# Mutating a minibinder against a putative pterin-4-alpha-carbinolamine dehydratase

Target sequence: MAKLSEPEILERMATAKGWEREGDMLIRSWQFPSFRRALEFVNQVAAVAEKYDHHPDIILSYRQVRLELSTHSDGGLTPTDFSFASEINVLPTDR

Starting minibinder, 92 residues: MKKIEKTKDGVTYIAEIVDGKPILTIQHGNSPIRIIGDADDEDKADFLAIFKKLFNSKAPKPYKALAQIDLDDEDAELTEESLKEFVDEINQ

Predicted complex (target, then binder):
């Protein structure tokens, strides 16, 4: 899939609830009550990554998980990045 | 700090301790997974167990290996000594 134009990105950001854009990346962070809970979330993200064959940068710092999505092979954001973000948004965060 | 770096089937696994915090990095292509622990003893034990399971995993890709990790297993404290013991194991 080719990378999105700037207008297309702006339009899709309205559907990417909780995600922020930094250049060619979508970024979102979550806070968890414990390291084990954060790691369980990372395990679920990894399963989604395998399902979509699309792999975000994952930074797990103690109880915080930060995801950075981009399609490096296409040099920017693609529709797949937004589909991935939507899939992550419906994962249980165990509150 | 001690740093241990090993590559297996094109995936690089890096375990290090920086300012008392364990950092585990799994590098495959341009999408690293980085796990940064705190000095909490519970988290330290989980870190070494995670690293051992990922490095010894028979799954073909690191994300698939990570998705299959069972966290109810080993409880071993991550120290310089336990890290050295692990390095000795994987260098055999």
């Amino acid at each position: 899939m080719a990378k999105l134009s700037e207008p297309e990105i702006l339009e899709r950001m309205a559907t990417a609830k909780g995600w922020e854009r930094e250049g060619d990346m979508l970024i979102r962070s979550w806070q968890f009550p414990s390291f084990r809970r954060a790691l369980e979330f990372v395990n679920q993200v990894a399963a989604v990554a395998e399902k979509y064959d699309h792999h975000p940068d994952i930074i797990l710092s103690y109880r915080q998980v930060r995801l950075e999505l981009s399609t490096h092979s296409d040099g920017g954001l693609t529709p797949t990045d937004f589909s991935f973000a939507s899939e992550i948004n419906v994962l249980p965060t165990d509150r | 700090m001690k740093k241990i770096e090993k590559t297996k089937d094109g995936v690089t696994y890096i375990a290090e301790i920086v300012d008392g915090k364990p950092i585990l990095t799994i590098q495959h292509g341009n999408s690293p997974i980085r796990i940064i622990g705190d000095a909490d003893d519970e988290d330290k034990a989980d870190f070494l167990a995670i690293f051992k399971k990922l490095f010894n995993s028979k799954a073909p890709k690191p994300y698939k290996a990570l998705a299959q990790i069972d966290l109810d297993d080993e409880d071993a404290e991550l120290t310089e000594e336990s890290l050295k013991e692990f390095v000795d194991e994987i260098n055999q």

The site on this putative dehydratase is a helix beside a strand. The helix offers hydrophobic surface at F35, L39, V42 and A46, with charged R36 and E50 toward its ends. The strand runs from D57 to S61, flanked by H55, P56 and Y62, with H72 nearby.

The binder's fourth strand pairs with the target strand through backbone hydrogen bonds. Its first helix lies against target F35, and its second covers the area around target A46. All structures and binding effects here are computed rather than measured, so however plausible, they remain predictions. Each design is made from, and compared with, the best so far, called the template.

## Design 1: R34W and Y63N

Together, R34W and Y63N are predicted to weaken binding. In the template, binder R34 pairs its backbone with target I58 and L60. Binder Y63, on the second helix, nestles among target A46, A49, E50, H55 and I58 and hydrogen-bonds to the P56 backbone. Asparagine probably cannot fill that space, but the variant has no reliable pose, and either mutation could be responsible.

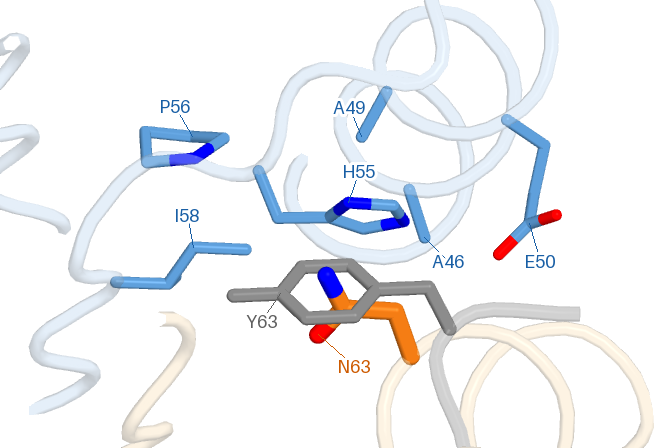
Y63N, with the old side chain in gray, the new one in orange, and target A46, A49, E50, H55, P56 and I58 in blue. Only one of the repeated predictions is pictured each time, with dashes for its possible hydrogen bonds; some don't hold up in repeat predictions, and the text doesn't count them.

## Design 2: D38V and L66H

The design with D38V and L66H is a far poorer predicted binder. Before mutation, binder loop residue D38 rests on target Y62, and L66 of the second helix covers target V42 and A46. A polar histidine may suit that hydrophobic patch badly, though the variant cannot be placed with confidence and D38V may contribute.

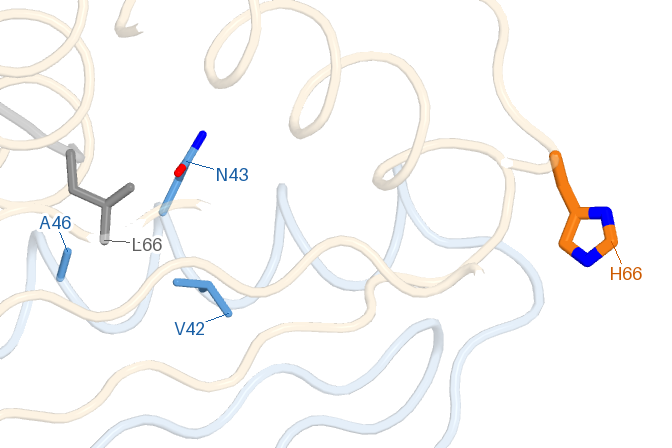
L66H near target V42, N43 and A46, with the variant laid onto the template's pose.

## Design 3: A39D

A39D leaves predicted binding about the same. Neither alanine nor aspartate keeps a steady hold on the target from this binder loop, which fits the neutral result. The starting design remains the template.

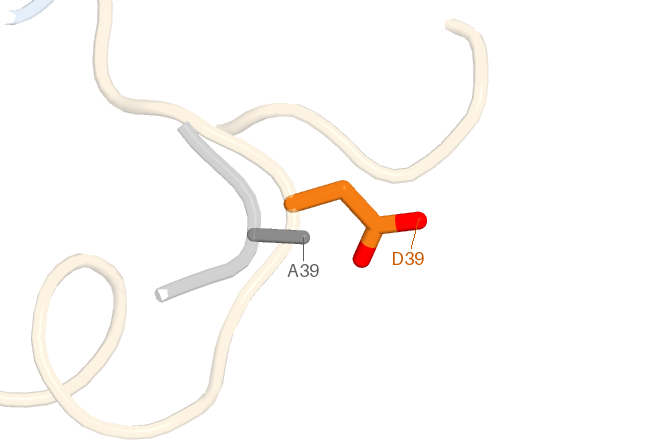
A39D, with no target residue close enough to be drawn.

## Design 4: D46S and F47Y

The pair D46S and F47Y is predicted to strengthen binding greatly. Both sit on the binder's first helix. D46 packs against target F35 and forms a salt bridge with target R36, whereas serine only grazes F35. The ring at binder position 47 stays against F35 as it gains a hydroxyl, and binder L71 picks up a contact with target E40.

These contacts do not readily explain so large a gain, especially with a salt bridge lost, and neither mutation can take the credit alone. Both are carried forward in the new template.

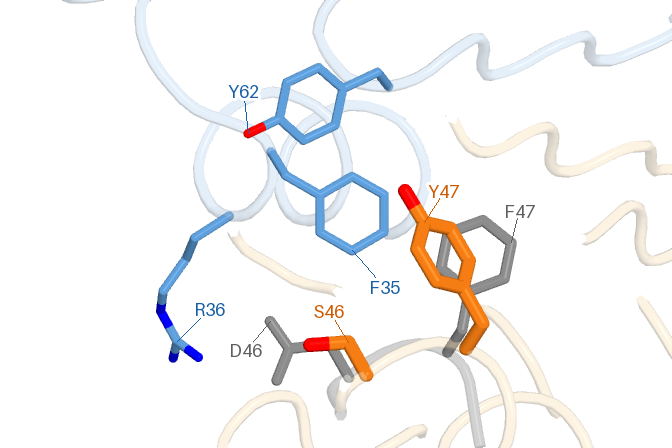
D46S and F47Y with target F35, R36 and Y62.

## Design 5: S46L

S46L is computed to be strongly unfavorable. Leucine packs against target F35 more fully than serine, but binder D41 loses target Y62, and binder L71 loses target E40. The larger side chain may win its local contact by displacing other parts of the binder.

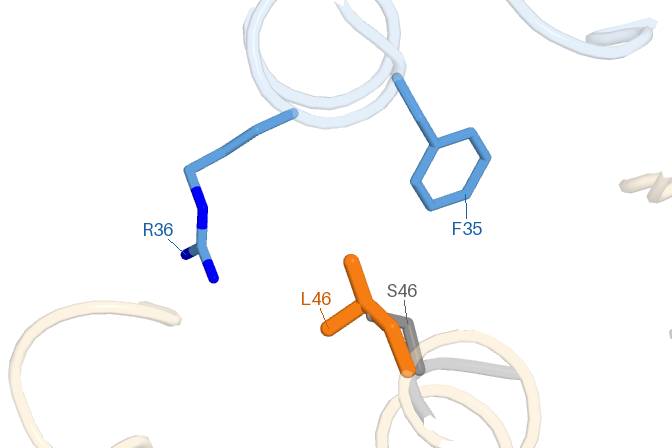
S46L beside target F35 and R36.

## Design 6: N30M and E42S

With N30M and E42S, the design is predicted to bind much more weakly. Both are binder loop positions. Methionine lies against target H72 as asparagine does, while serine gives up the glutamate's glancing contact with target Y62. Elsewhere, binder L71 trades target E40 for F35, and binder R34 and K61 gain packing. Evidently, added contacts need not improve a prediction, and none of these changes clearly explains the drop.

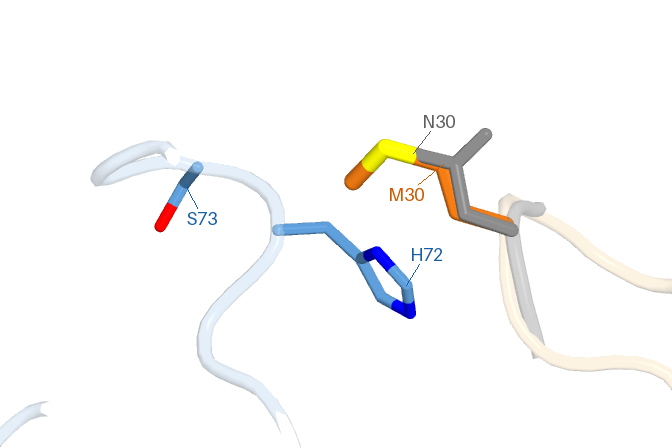
N30M with target H72 and S73.

## Design 7: D41E

The D41E design is far inferior by the score. In the template, binder loop residue D41 leans on target Y62, but glutamate finds no lasting partner. Binder I35 also loses target F35, although the backbone of binder I69 gains a hydrogen bond to target N43. Since the charge is unchanged, side-chain length or shape probably matters here.

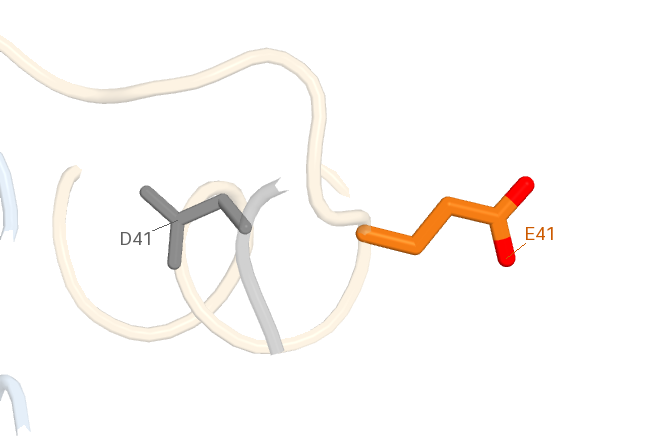
D41E, with the old binder laid onto the new pose and no target residue near enough to be drawn.

## Design 8: S31A and Y47F

Combining S31A with Y47F is predicted to weaken binding sharply. On the binder's pairing strand, S31 hydrogen-bonds to the backbone of target H55. Alanine keeps the packing there but loses the bond, and neighboring binder N30 slips off target H72. Binder residue 47 still meets target F35 as phenylalanine. Each mutation removes a hydroxyl, and their costs cannot be separated.

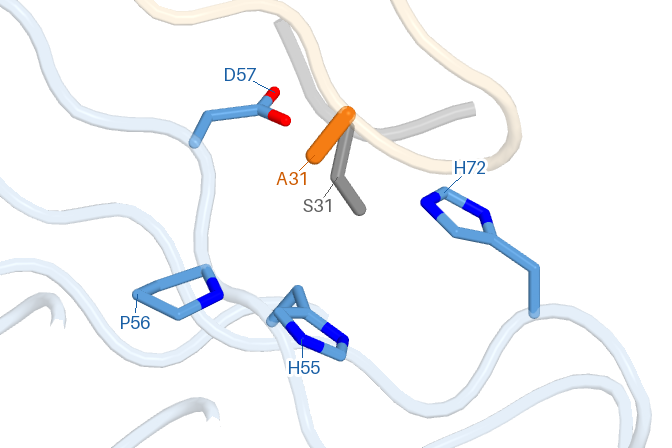
S31A with target H55, P56, D57 and H72.

## Design 9: S31N

The S31N design is predicted to bind more tightly. Asparagine preserves serine's packing on target H55 and the hydrogen bond to its backbone, and adds hydrogen bonds to target D57 and H72. An amide reaches farther than a hydroxyl and has separate donor and acceptor groups, which likely suits this polar corner. S31N joins D46S and F47Y in the template.

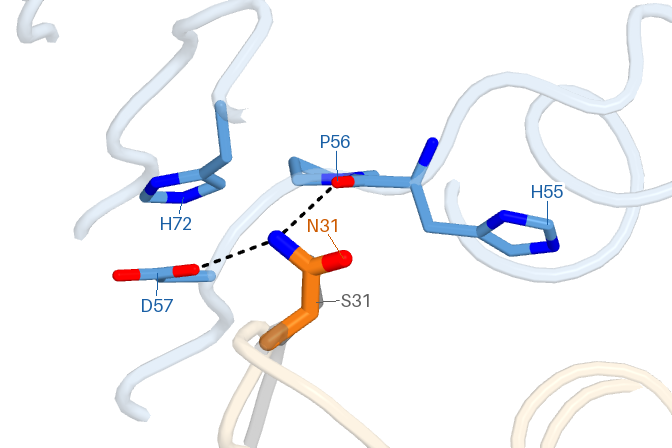
S31N among target H55, P56, D57 and H72.

## Design 10: S46L and K64A

S46L with K64A gives a much poorer predicted binder. Leucine now presses on target F35 and R36, while binder D72 loses its salt bridge to R36. On the binder's second helix, alanine 64 still touches target E50 but lacks lysine's complementary charge. Both may hurt, though design 5 suggests that the leucine could suffice.

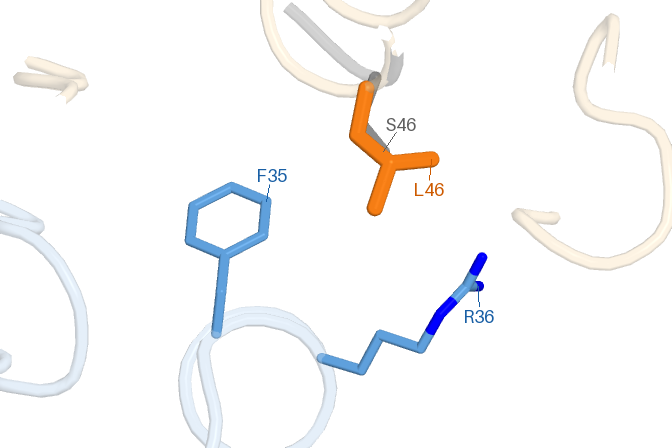
S46L next to target F35 and R36.

## Design 11: L66Y

L66Y is computed to be highly unfavorable. The template's leucine fits against target V42 and A46, and its backbone hydrogen-bonds to target N43. With tyrosine, no dependable pose emerges. Read alongside the design containing L66H, this suggests that the patch prefers an aliphatic side chain to a rigid ring with a polar group.

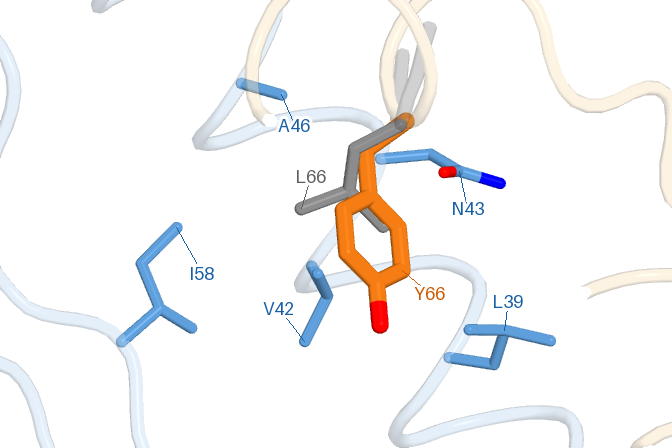
L66Y with target L39, V42, N43, A46 and I58.

## Design 12: D41K and D75L

A design carrying D41K and D75L is predicted to bind far more weakly. Lysine at binder position 41 loses target Y62, just as glutamate does. In another binder loop, leucine 75 merely brushes target R36, where aspartate has no stable contact. New packing by binder S46 and I50 does not compensate. The parallel with D41E points toward position 41, without clearing D75L.

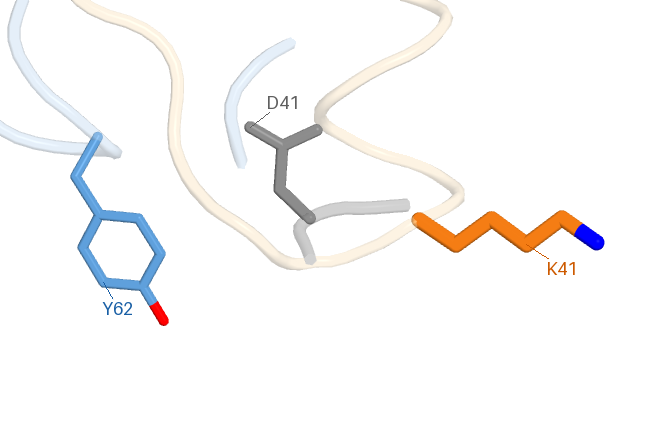
D41K and target Y62.

## Design 13: K64A and E74L

K64A and E74L together are predicted to weaken binding substantially. Alanine again keeps contact with target E50 while removing a positive charge beside it. Binder loop position 74 goes from no persistent contact to a light touch on target L39. Binder I50 also gains L39, but binder L71 loses target R36. Lost charge attraction is a plausible cause, though K64A is not tested alone.

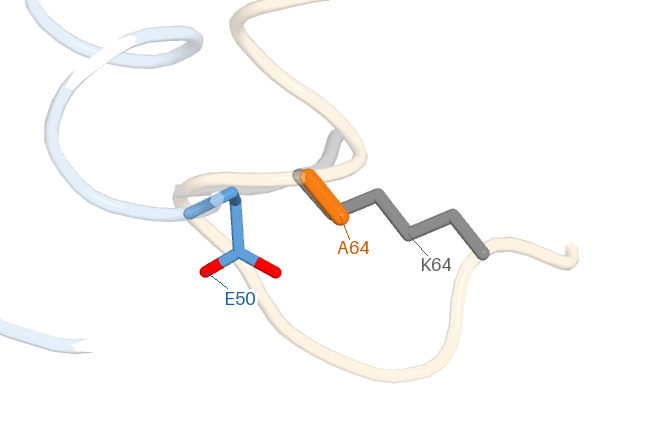
K64A beside target E50.

## Design 14: I35L

By the score, I35L is markedly inferior. Either side chain packs against target L60 from the binder's pairing strand. However, neighboring binder I36 loses its backbone pairing with target Y62 and bonds to target S61 instead. Binder R34 and I36 gain packing on target I59, while binder L71 loses target R36. Isoleucine's beta-branched shape favors strands and may hold this one in its pairing geometry.

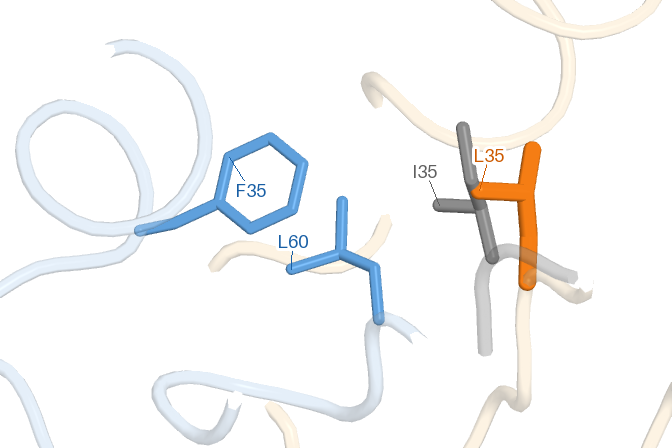
I35L with target F35 and L60.

## Design 15: P32L and A39D

P32L with A39D is computed to be roughly neutral. On the binder's strand, leucine keeps proline's packing on target D57 and its backbone pairing with target I58. Unlike proline, it has a backbone NH, and a backbone hydrogen bond to D57 appears. Binder N31, however, loses its own bond to D57 and its packing on target H55, so the effects may cancel. Binder position 39 again has no steady contact, and neither mutation is kept.

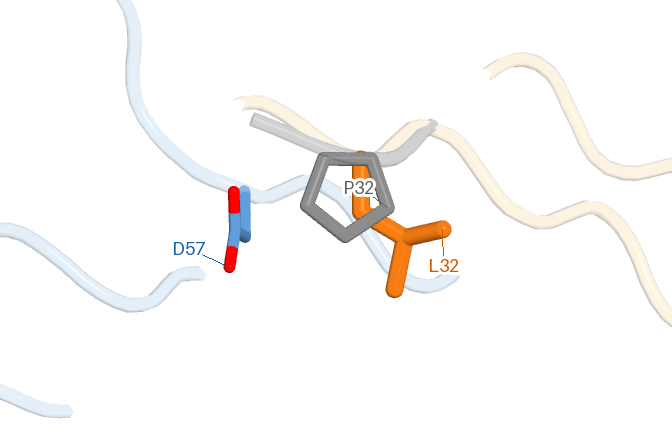
P32L beside target D57.

## Design 16: Y63I

Y63I makes a poorer predicted binder. Isoleucine retains contact with target A46, A49 and H55, but loses E50, P56 and I58, including tyrosine's hydrogen bond to the P56 backbone. Elsewhere, binder K61 gains a salt bridge to target D53, and binder L71 loses target R36. The pocket appears to reward tyrosine's reach and hydroxyl beyond simple hydrophobicity.

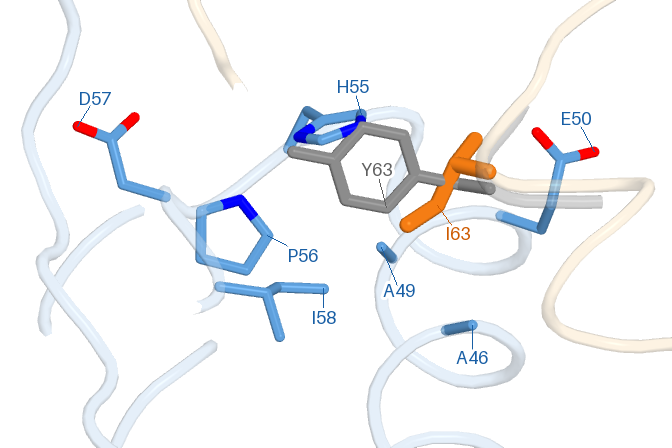
Y63I with target A46, A49, E50, H55, P56, D57 and I58.

## The final design

Design 9 is the best overall. It carries S31N, D46S and F47Y, has a confidently modelled interface, and is predicted to bind far more tightly than the starting design.

Final sequence: MKKIEKTKDGVTYIAEIVDGKPILTIQHGNNPIRIIGDADDEDKASYLAIFKKLFNSKAPKPYKALAQIDLDDEDAELTEESLKEFVDEINQ

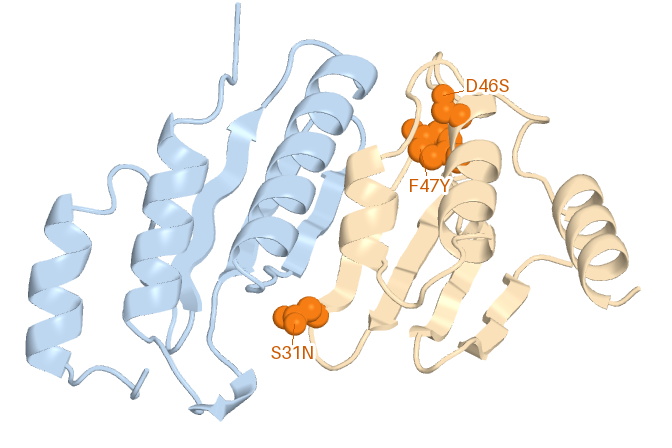
The whole final complex, with the target in pale blue, the binder in pale orange, and the side chains changed by S31N, D46S and F47Y as orange spheres.

## What this target wants from a binder

The predictions favor a binder strand whose backbone at positions 32, 34 and 36 pairs with target I58, L60 and Y62. Within it, they prefer isoleucine at 35, and asparagine at 31 to hydrogen-bond with target H55, D57 and H72.

Along the target helix, they favor binder Y63 reaching across to the target P56 backbone, and aliphatic binder L66 on target V42 and A46. Near target F35, the preferred binder combination is a small serine at 46 with tyrosine at 47. The modelled interface also places binder D41 against target Y62, binder K64 beside target E50, and binder L71 and D72 around target R36.

The predictions argue against leucine at binder position 35 or 46, longer charged residues at 41, polar rings at 66 and smaller side chains at 63. Even conservative swaps can be costly here, and a new local contact is best judged alongside what the rest of the interface loses.